The nanobody covered a surface running from the end of a helix, through an exposed loop, across a strand and onto a second helix, with acidic side chains scattered among hydrophobic ones. This surface belonged to a glutaredoxin domain-containing protein from unclassified Verrucomicrobiota. All structures and binding effects described here were computed, and would need experiments to confirm them.

Target sequence: MELKLYSREWCSWCIDAKEYLEARGYKFVEIDVAEDRQAYEEMKELSEQTYVPTFVAGDHGLANFDTDALEKFLSEHQINP

Starting nanobody: DVQLVESGGGLVNPGGSLRLSCAASGRTSPRGPKGWFRQAPGKEREFVVAITKRGMKFDAVSLEGRFTISRDNAKNTVYLQINSLRPEDTAVYYCASSPDDNSLSGLIADEGSYWGQGTLVTVSS

A model of the two together, with the target as the first chain:
């Protein structure tokens, strides 16, 4: 399952999410929406909202989240490193 | 001119499952995201789960993944599958939708434009 993190470099919650995932060995693709307009438009189409961070795992998403929400999301959907 | 009608509520035993339906009537279904909320006695209405036009699902992580949304576009209907029911799931369940494609954040914040009248789910204790 491909994991995607939509982010911006100045976004503190995005930084926290990236550090959380890296520290625990998750394999994911980080997409900087400030540098990739096409990917930002795809994020908006898939999630119908504009906030980062946005995390996508299969057909499930988590938007505008902190690391507590990310941890629960990963557990609820049985997503492991 | 959009009418949402929930159905499928009732009395269930703890540990059971229930499937709620939300049918939209009218000539045009709203284009935005659709979702489910619930309001337990004495509590504020809370977000449960939403689904976007592309089928991406967003759920309230505090609900431990026991709530699954799906949709049938041919029938203009969304469903809520509730599993492993607990007495604290007792609530009136509401279907909601928004009028346009970029309104997921508003829907999650209880700012949806179209609401059903609700269907009561009671989990015996």
């Amino acid at each position: 399952m491909e994991l995607k993190l939509y982010s911006r470099e100045w976004c503190s919650w995005c930084i926290d999410a990236k550090e959380y995932l890296e520290a625990r060995g998750y394999k994911f693709v980080e997409i900087d929406v400030a540098e990739d307009r096409q990917a930002y438009e795809e994020m908006k189409e898939l999630s119908e909202q504009t906030y980062v961070p946005t995390f996508v795992a299969g057909d499930h998403g988590l938007a505008n989240f902190d690391t507590d929400a990310l941890e629960k999301f990963l557990s609820e959907h049985q997503i492991n490193p | 001119d959009v009418q949402l009608v929930e159905s499928g509520g009732g009395l269930v035993n703890p540990g059971g499952s229930l499937r709620l339906s939300c049918a939209a009537s009218g000539r045009t279904s709203p284009r935005g995201p659709k979702g489910w909320f619930r309001q337990a006695p004495g509590k504020e209405r809370e977000f449960v789960v939403a689904i976007t036009k592309r089928g991406m699902k967003f759920d309230a992580v505090s609900l431990e993944g026991r709530f699954t949304i799906s949709r049938d576009n041919a029938k203009n209907t969304v469903y809520l599958q509730i599993n492993s029911l607990r007495p604290e799931d007792t609530a009136v369940y509401y279907c909601a939708s928004s009028p346009d494609d970029n309104s997921l954040s508003g829907l999650i914040a209880d700012e949806g434009s179209y609401w059903g009248q609700g269907t009561l789910v009671t989990v015996s204790s």

Numbering is sequential along each chain, with no antibody scheme applied. At the start, CDR2 lay against target residues E45 to E48 and D59 to A63, CDR3 met the target loop from E48 to Y51, and the framework reached the helix carrying target K72 and E76. Each trial was made on the current lead, meaning the best design up to that point.

## Trial 1: position 56

The first substitution was M to Y at position 56 in CDR2, where methionine rested against target L46, V56, D59, H60 and G61. Predicted binding was reduced, so methionine stayed. Tyrosine lost the contacts with H60 and G61, probably because a rigid ring followed this surface less well than a flexible chain.

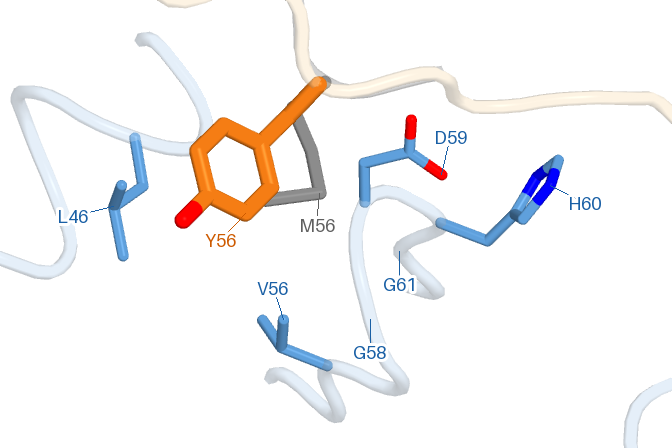
M to Y at position 56, with the old side chain gray, the new one orange and target residues, including L46, V56 and H60, blue. Each close-up shows one of several predicted models, with close polar atoms joined by dashes; the description keeps to bonds found in a majority of the models.

## Trial 2: position 57

Next came K to H at position 57. This lysine made backbone hydrogen bonds with target D59 and G61, formed a salt bridge with D59 and touched H60. The variant was inferior by the score and was dropped. Histidine preserved everything except the salt bridge, suggesting that a shorter, mostly neutral side chain could not replace that charge pair.

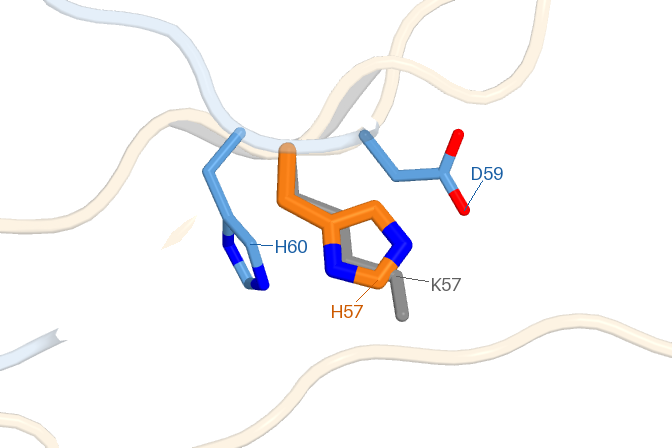
K to H at position 57, beside target D59 and H60.

## Trial 3: position 56

M to R at position 56 replaced the methionine lying against target L46, V56 and D59 to G61. Predicted binding was greatly reduced, and the starting design remained the current lead. No reliable binding arrangement emerged, plausibly because a charged group was costly to bury against leucine and valine.

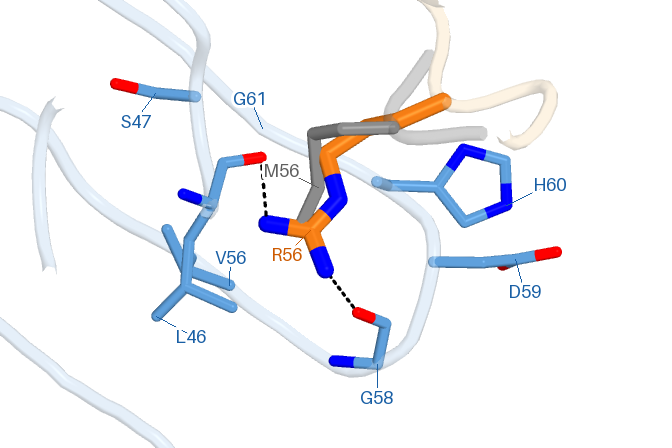
M to R at position 56, with target L46, V56, D59 and their neighbours.

## Trial 4: positions 53, 55 and 103

This trial combined K to S at position 53, G to S at position 55 and S to N at position 103. Binder K53 and S103 both hydrogen-bonded to target E48 through their backbones, while G55 only grazed target D59. The combination was superior by the score and became the current lead.

S53 added a hydrogen bond to E48, S55 and N103 kept the earlier contacts, and binder M56 lost touch with target G61. Since the substitutions arrived together, none could be given the credit.

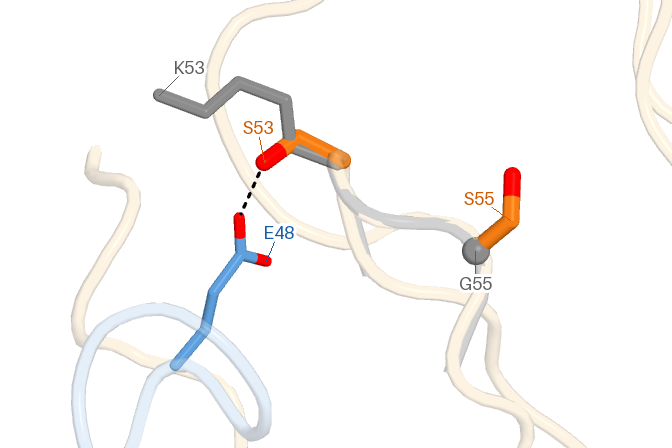
K to S at position 53 and G to S at position 55, with target E48.

## Trial 5: position 53

S to A at position 53 removed the hydroxyl from a serine that bonded to target E48 through both backbone and side chain. Predicted binding was essentially unchanged, and serine was retained. Alanine kept only the backbone bond, so the hydroxyl apparently added little, perhaps because water could satisfy the glutamate about as well.

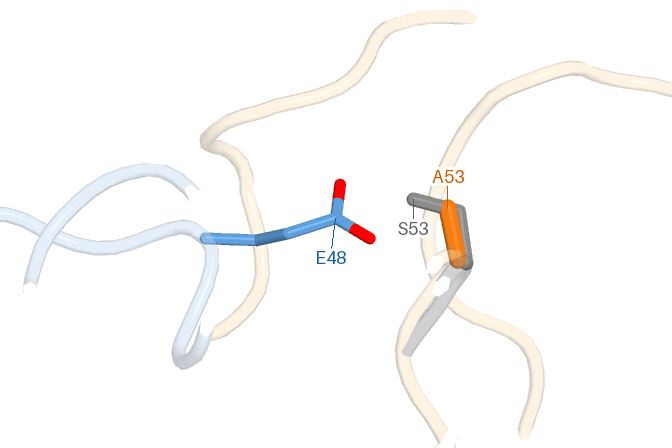
S to A at position 53, next to target E48.

## Trial 6: position 104

In CDR3, L to K at position 104 altered a leucine that nestled against target S47, E48 and Q49 and shared a backbone hydrogen bond with E48. The result was far inferior by the score and was discarded. The nanobody could no longer be placed with confidence. A likely explanation was that lysine put charge where a branched, nonpolar side chain had helped seat CDR3.

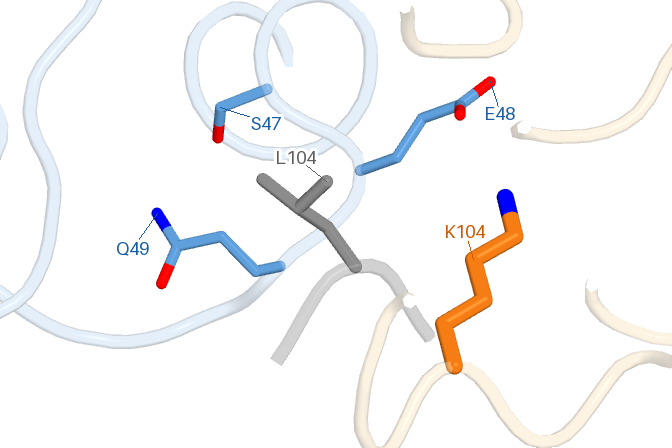
L to K at position 104, overlaid on the earlier design's pose, with target S47, E48 and Q49.

## Trial 7: position 33

P to I at position 33 changed a CDR1 proline that only brushed target E48. Predicted binding was sharply reduced, so proline stayed. The modelled complex was too uncertain to interpret, and so faint a contact did not explain the loss. Proline restricts the backbone, and may have held the loop in a useful shape.

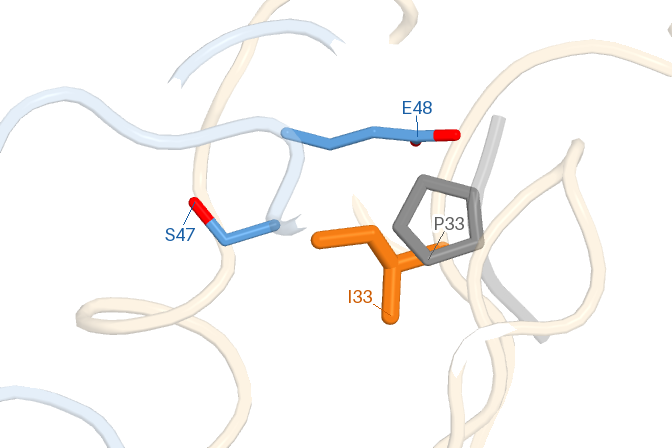
P to I at position 33, near target S47 and E48.

## Trial 8: position 105

S to L at position 105 replaced a small CDR3 residue that touched target Y51. Predicted binding was improved, and the variant became the current lead. Leucine kept Y51 and also reached target Q49 and N64, probably burying more surface beside the aromatic ring than serine could.

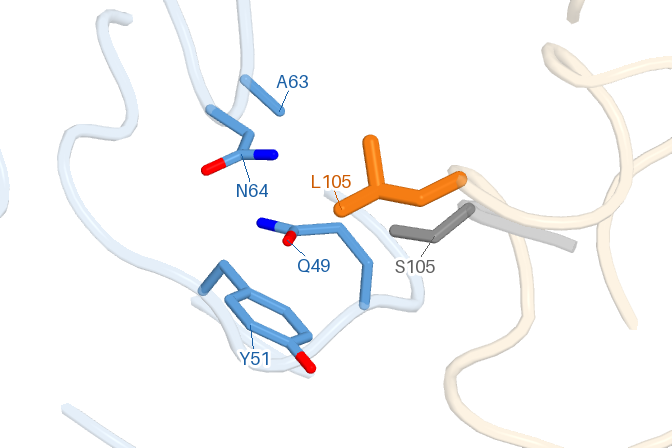
S to L at position 105, among target Q49, Y51, A63 and N64.

## Trial 9: position 32

G to S at position 32 added a side chain in CDR1, where glycine had made marginal contact with target E48. This design was inferior by the score and was set aside. Serine's own contact was equally marginal, but binder P33 lost the packing it had by then against E48, and binder T52 lost its packing against target L46. Replacing glycine may have shifted the backbone and disturbed these neighbours.

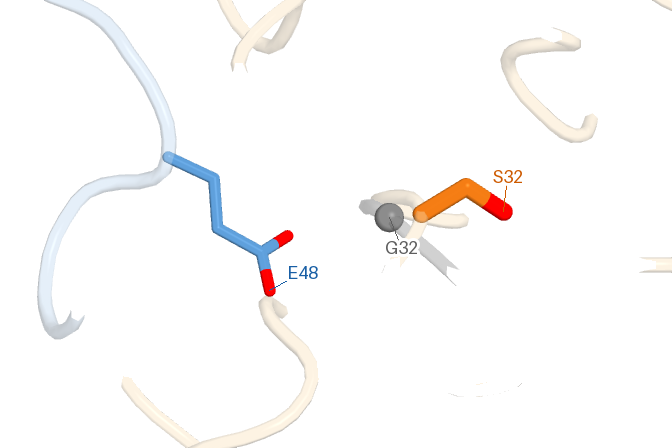
G to S at position 32, with target E48.

## Trial 10: position 102

N to D at position 102 put a negative charge on a CDR3 residue that leaned on target T50. Predicted binding stayed about the same, and asparagine was kept. Aspartate only skimmed target E48, Q49 and T50, while binder D101 gained contact with E48. These small changes may have cancelled out.

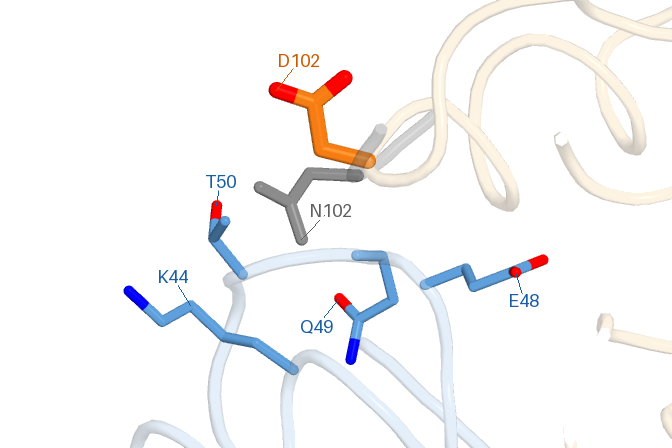
N to D at position 102, near target K44, E48, Q49 and T50.

## Trial 11: position 105

L to Y at position 105 exchanged the leucine contacting target Q49, Y51 and N64 for an aromatic residue. By the score it was far inferior, and leucine remained. Tyrosine touched the same residues, and binder N102 even gained contact with target E48, so the contacts did not explain the drop. The longer, flat ring may simply have fitted poorly.

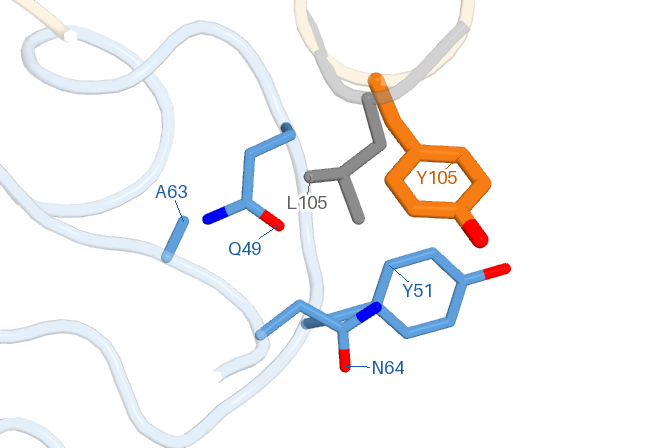
L to Y at position 105, beside target Q49, Y51 and N64.

## Trial 12: positions 53, 58 and 104

S to R at position 53, F to Y at position 58 and L to K at position 104 were made together. In the current lead, S53 hydrogen-bonded to target E48, F58 lay on target S47, G61 and L62, and L104 touched target S47 and Q49 while bonding to the E48 backbone. Predicted binding was greatly reduced, and none was carried forward.

No dependable complex was obtained. Lysine at 104 had caused a similar loss alone and could have accounted for this one, leaving the effects of the other substitutions unresolved here.

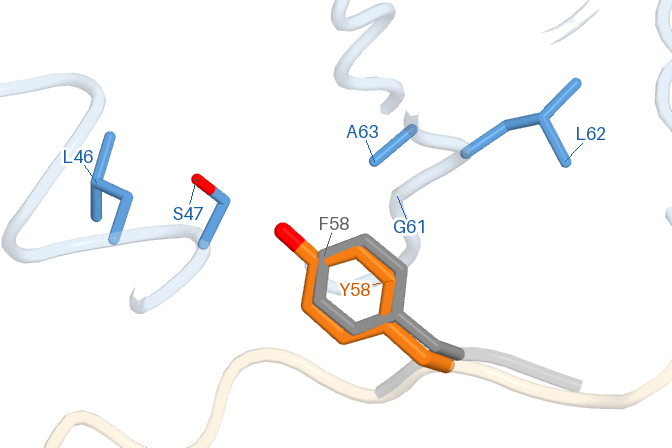
F to Y at position 58, with target S47, G61, L62 and nearby residues.

## Trial 13: position 102

N to R at position 102 placed a long, positive side chain where asparagine touched target T50. This variant was superior by the score and took over as the current lead. Arginine kept T50 and reached target K44, and binder D101 gained contact with target E48.

Extra reach was a plausible reason. The nearby target glutamates might also have favored a positive charge, but no salt bridge appeared and aspartate had carried no clear penalty, so charge alone was a weak explanation.

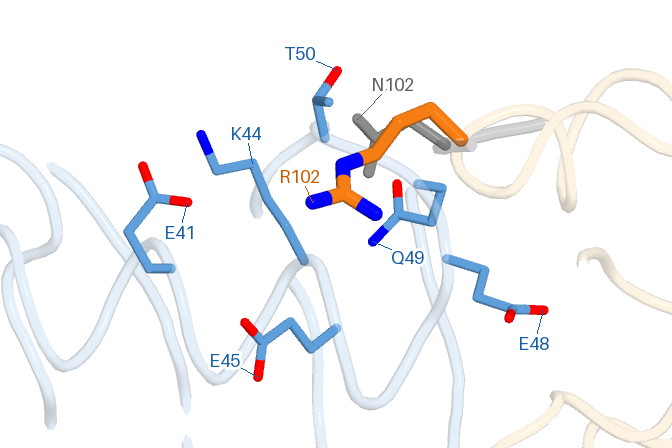
N to R at position 102, with target K44, T50 and glutamates E41, E45 and E48.

## Trial 14: position 105

L to R at position 105 introduced a charge where leucine met target Q49, Y51 and N64. Predicted binding was severely reduced, and the current lead stood. Arginine held on to Y51 alone. Together with the tyrosine result, this suggested that the site suited a medium-sized aliphatic side chain.

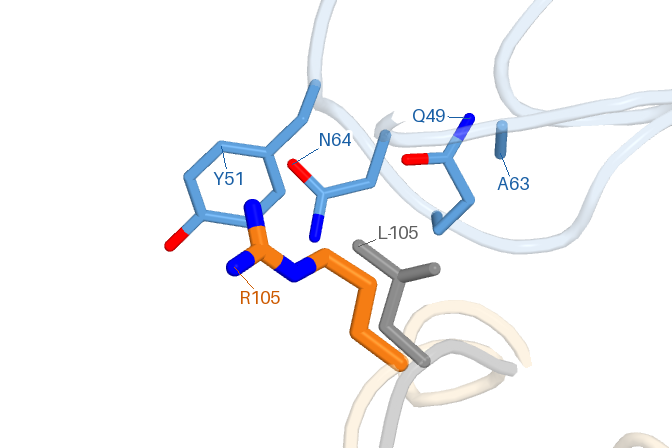
L to R at position 105, alongside target Q49, Y51 and N64.

## Trial 15: position 53

S to R at position 53, now on its own, replaced the serine hydrogen-bonded to target E48. Predicted binding was about unchanged, so serine stayed. Arginine kept only the backbone bond, and binder L104 picked up contact with target S47. As with alanine, the side chain seemed to matter little, making it an unlikely cause of the loss in trial 12.

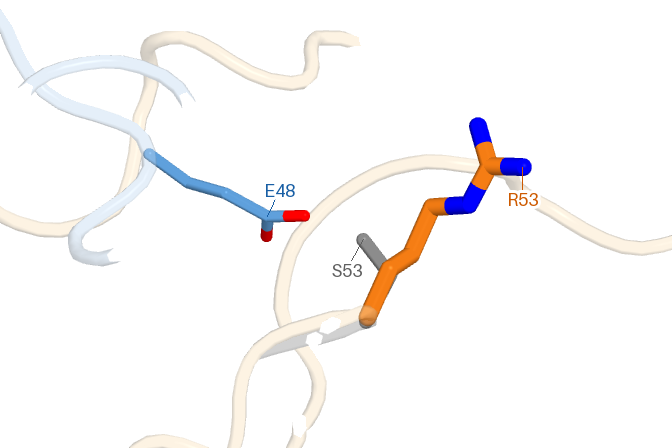
S to R at position 53, beside target E48.

## Trial 16: position 52

T to S at position 52 removed a methyl group from a CDR2 threonine that hydrogen-bonded to the backbone of target L46 and fitted against L46, S47 and E48. The variant was far inferior by the score and was rejected. Its placement on the target was uncertain. Since serine still offered a hydroxyl, the methyl had probably filled space or oriented that hydroxyl for bonding.

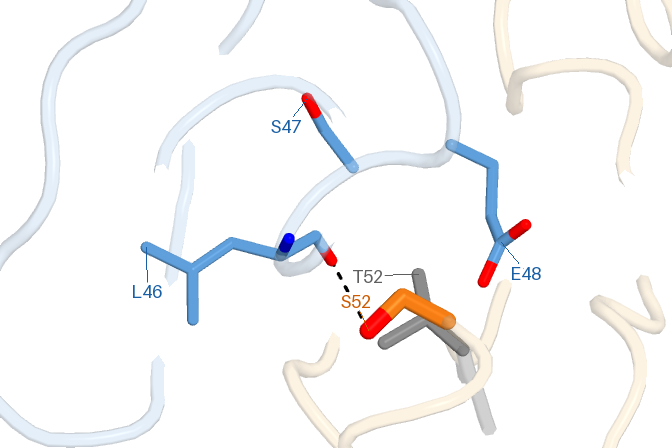
T to S at position 52, against target L46, S47 and E48.

## The resulting design and what the predictions favored

The best design came from trial 13, with predicted binding greatly improved over the start and a confidently modelled interface. It carried K to S at position 53, G to S at position 55, N to R at position 102, S to N at position 103 and S to L at position 105.

Final nanobody: DVQLVESGGGLVNPGGSLRLSCAASGRTSPRGPKGWFRQAPGKEREFVVAITSRSMKFDAVSLEGRFTISRDNAKNTVYLQINSLRPEDTAVYYCASSPDDRNLLGLIADEGSYWGQGTLVTVSS

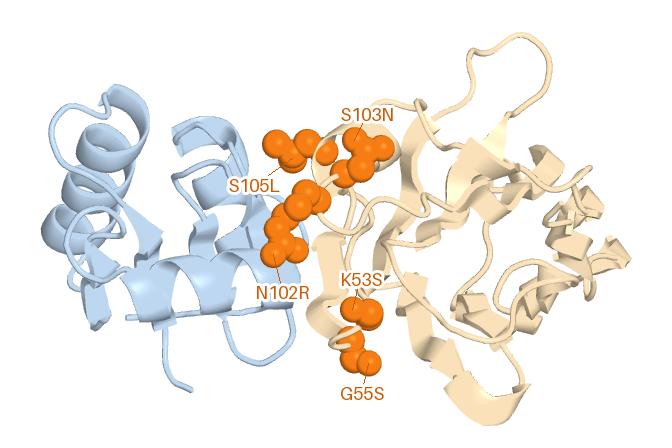
The whole final complex, with the target pale blue, the binder pale orange and side chains that differ from the start as orange spheres.

The predictions favored a binder that held target E48 through backbone hydrogen bonds from positions 53, 103 and 104, surrounded by closely fitting side chains. In CDR2, that meant threonine at 52, flexible, nonpolar methionine at 56 against target L46 and V56, and lysine at 57 paired with target D59. Binder R54 paired with target E45 and binder F58 covered target G61 and L62, although neither was tested alone. In CDR3, the preference was for leucines at 104 and 105 along the target loop, and a long arginine at 102 reaching target K44 and T50. Position 53 accepted serine, alanine or arginine about equally.

The predictions argued against positive charge at binder positions 56, 104 and 105, despite the target's acidity, and against tyrosine at 56 or 105. They also disfavored trimming T52 to serine or replacing G32 and P33, which touched the target only modestly but may have shaped the loop beside the interface.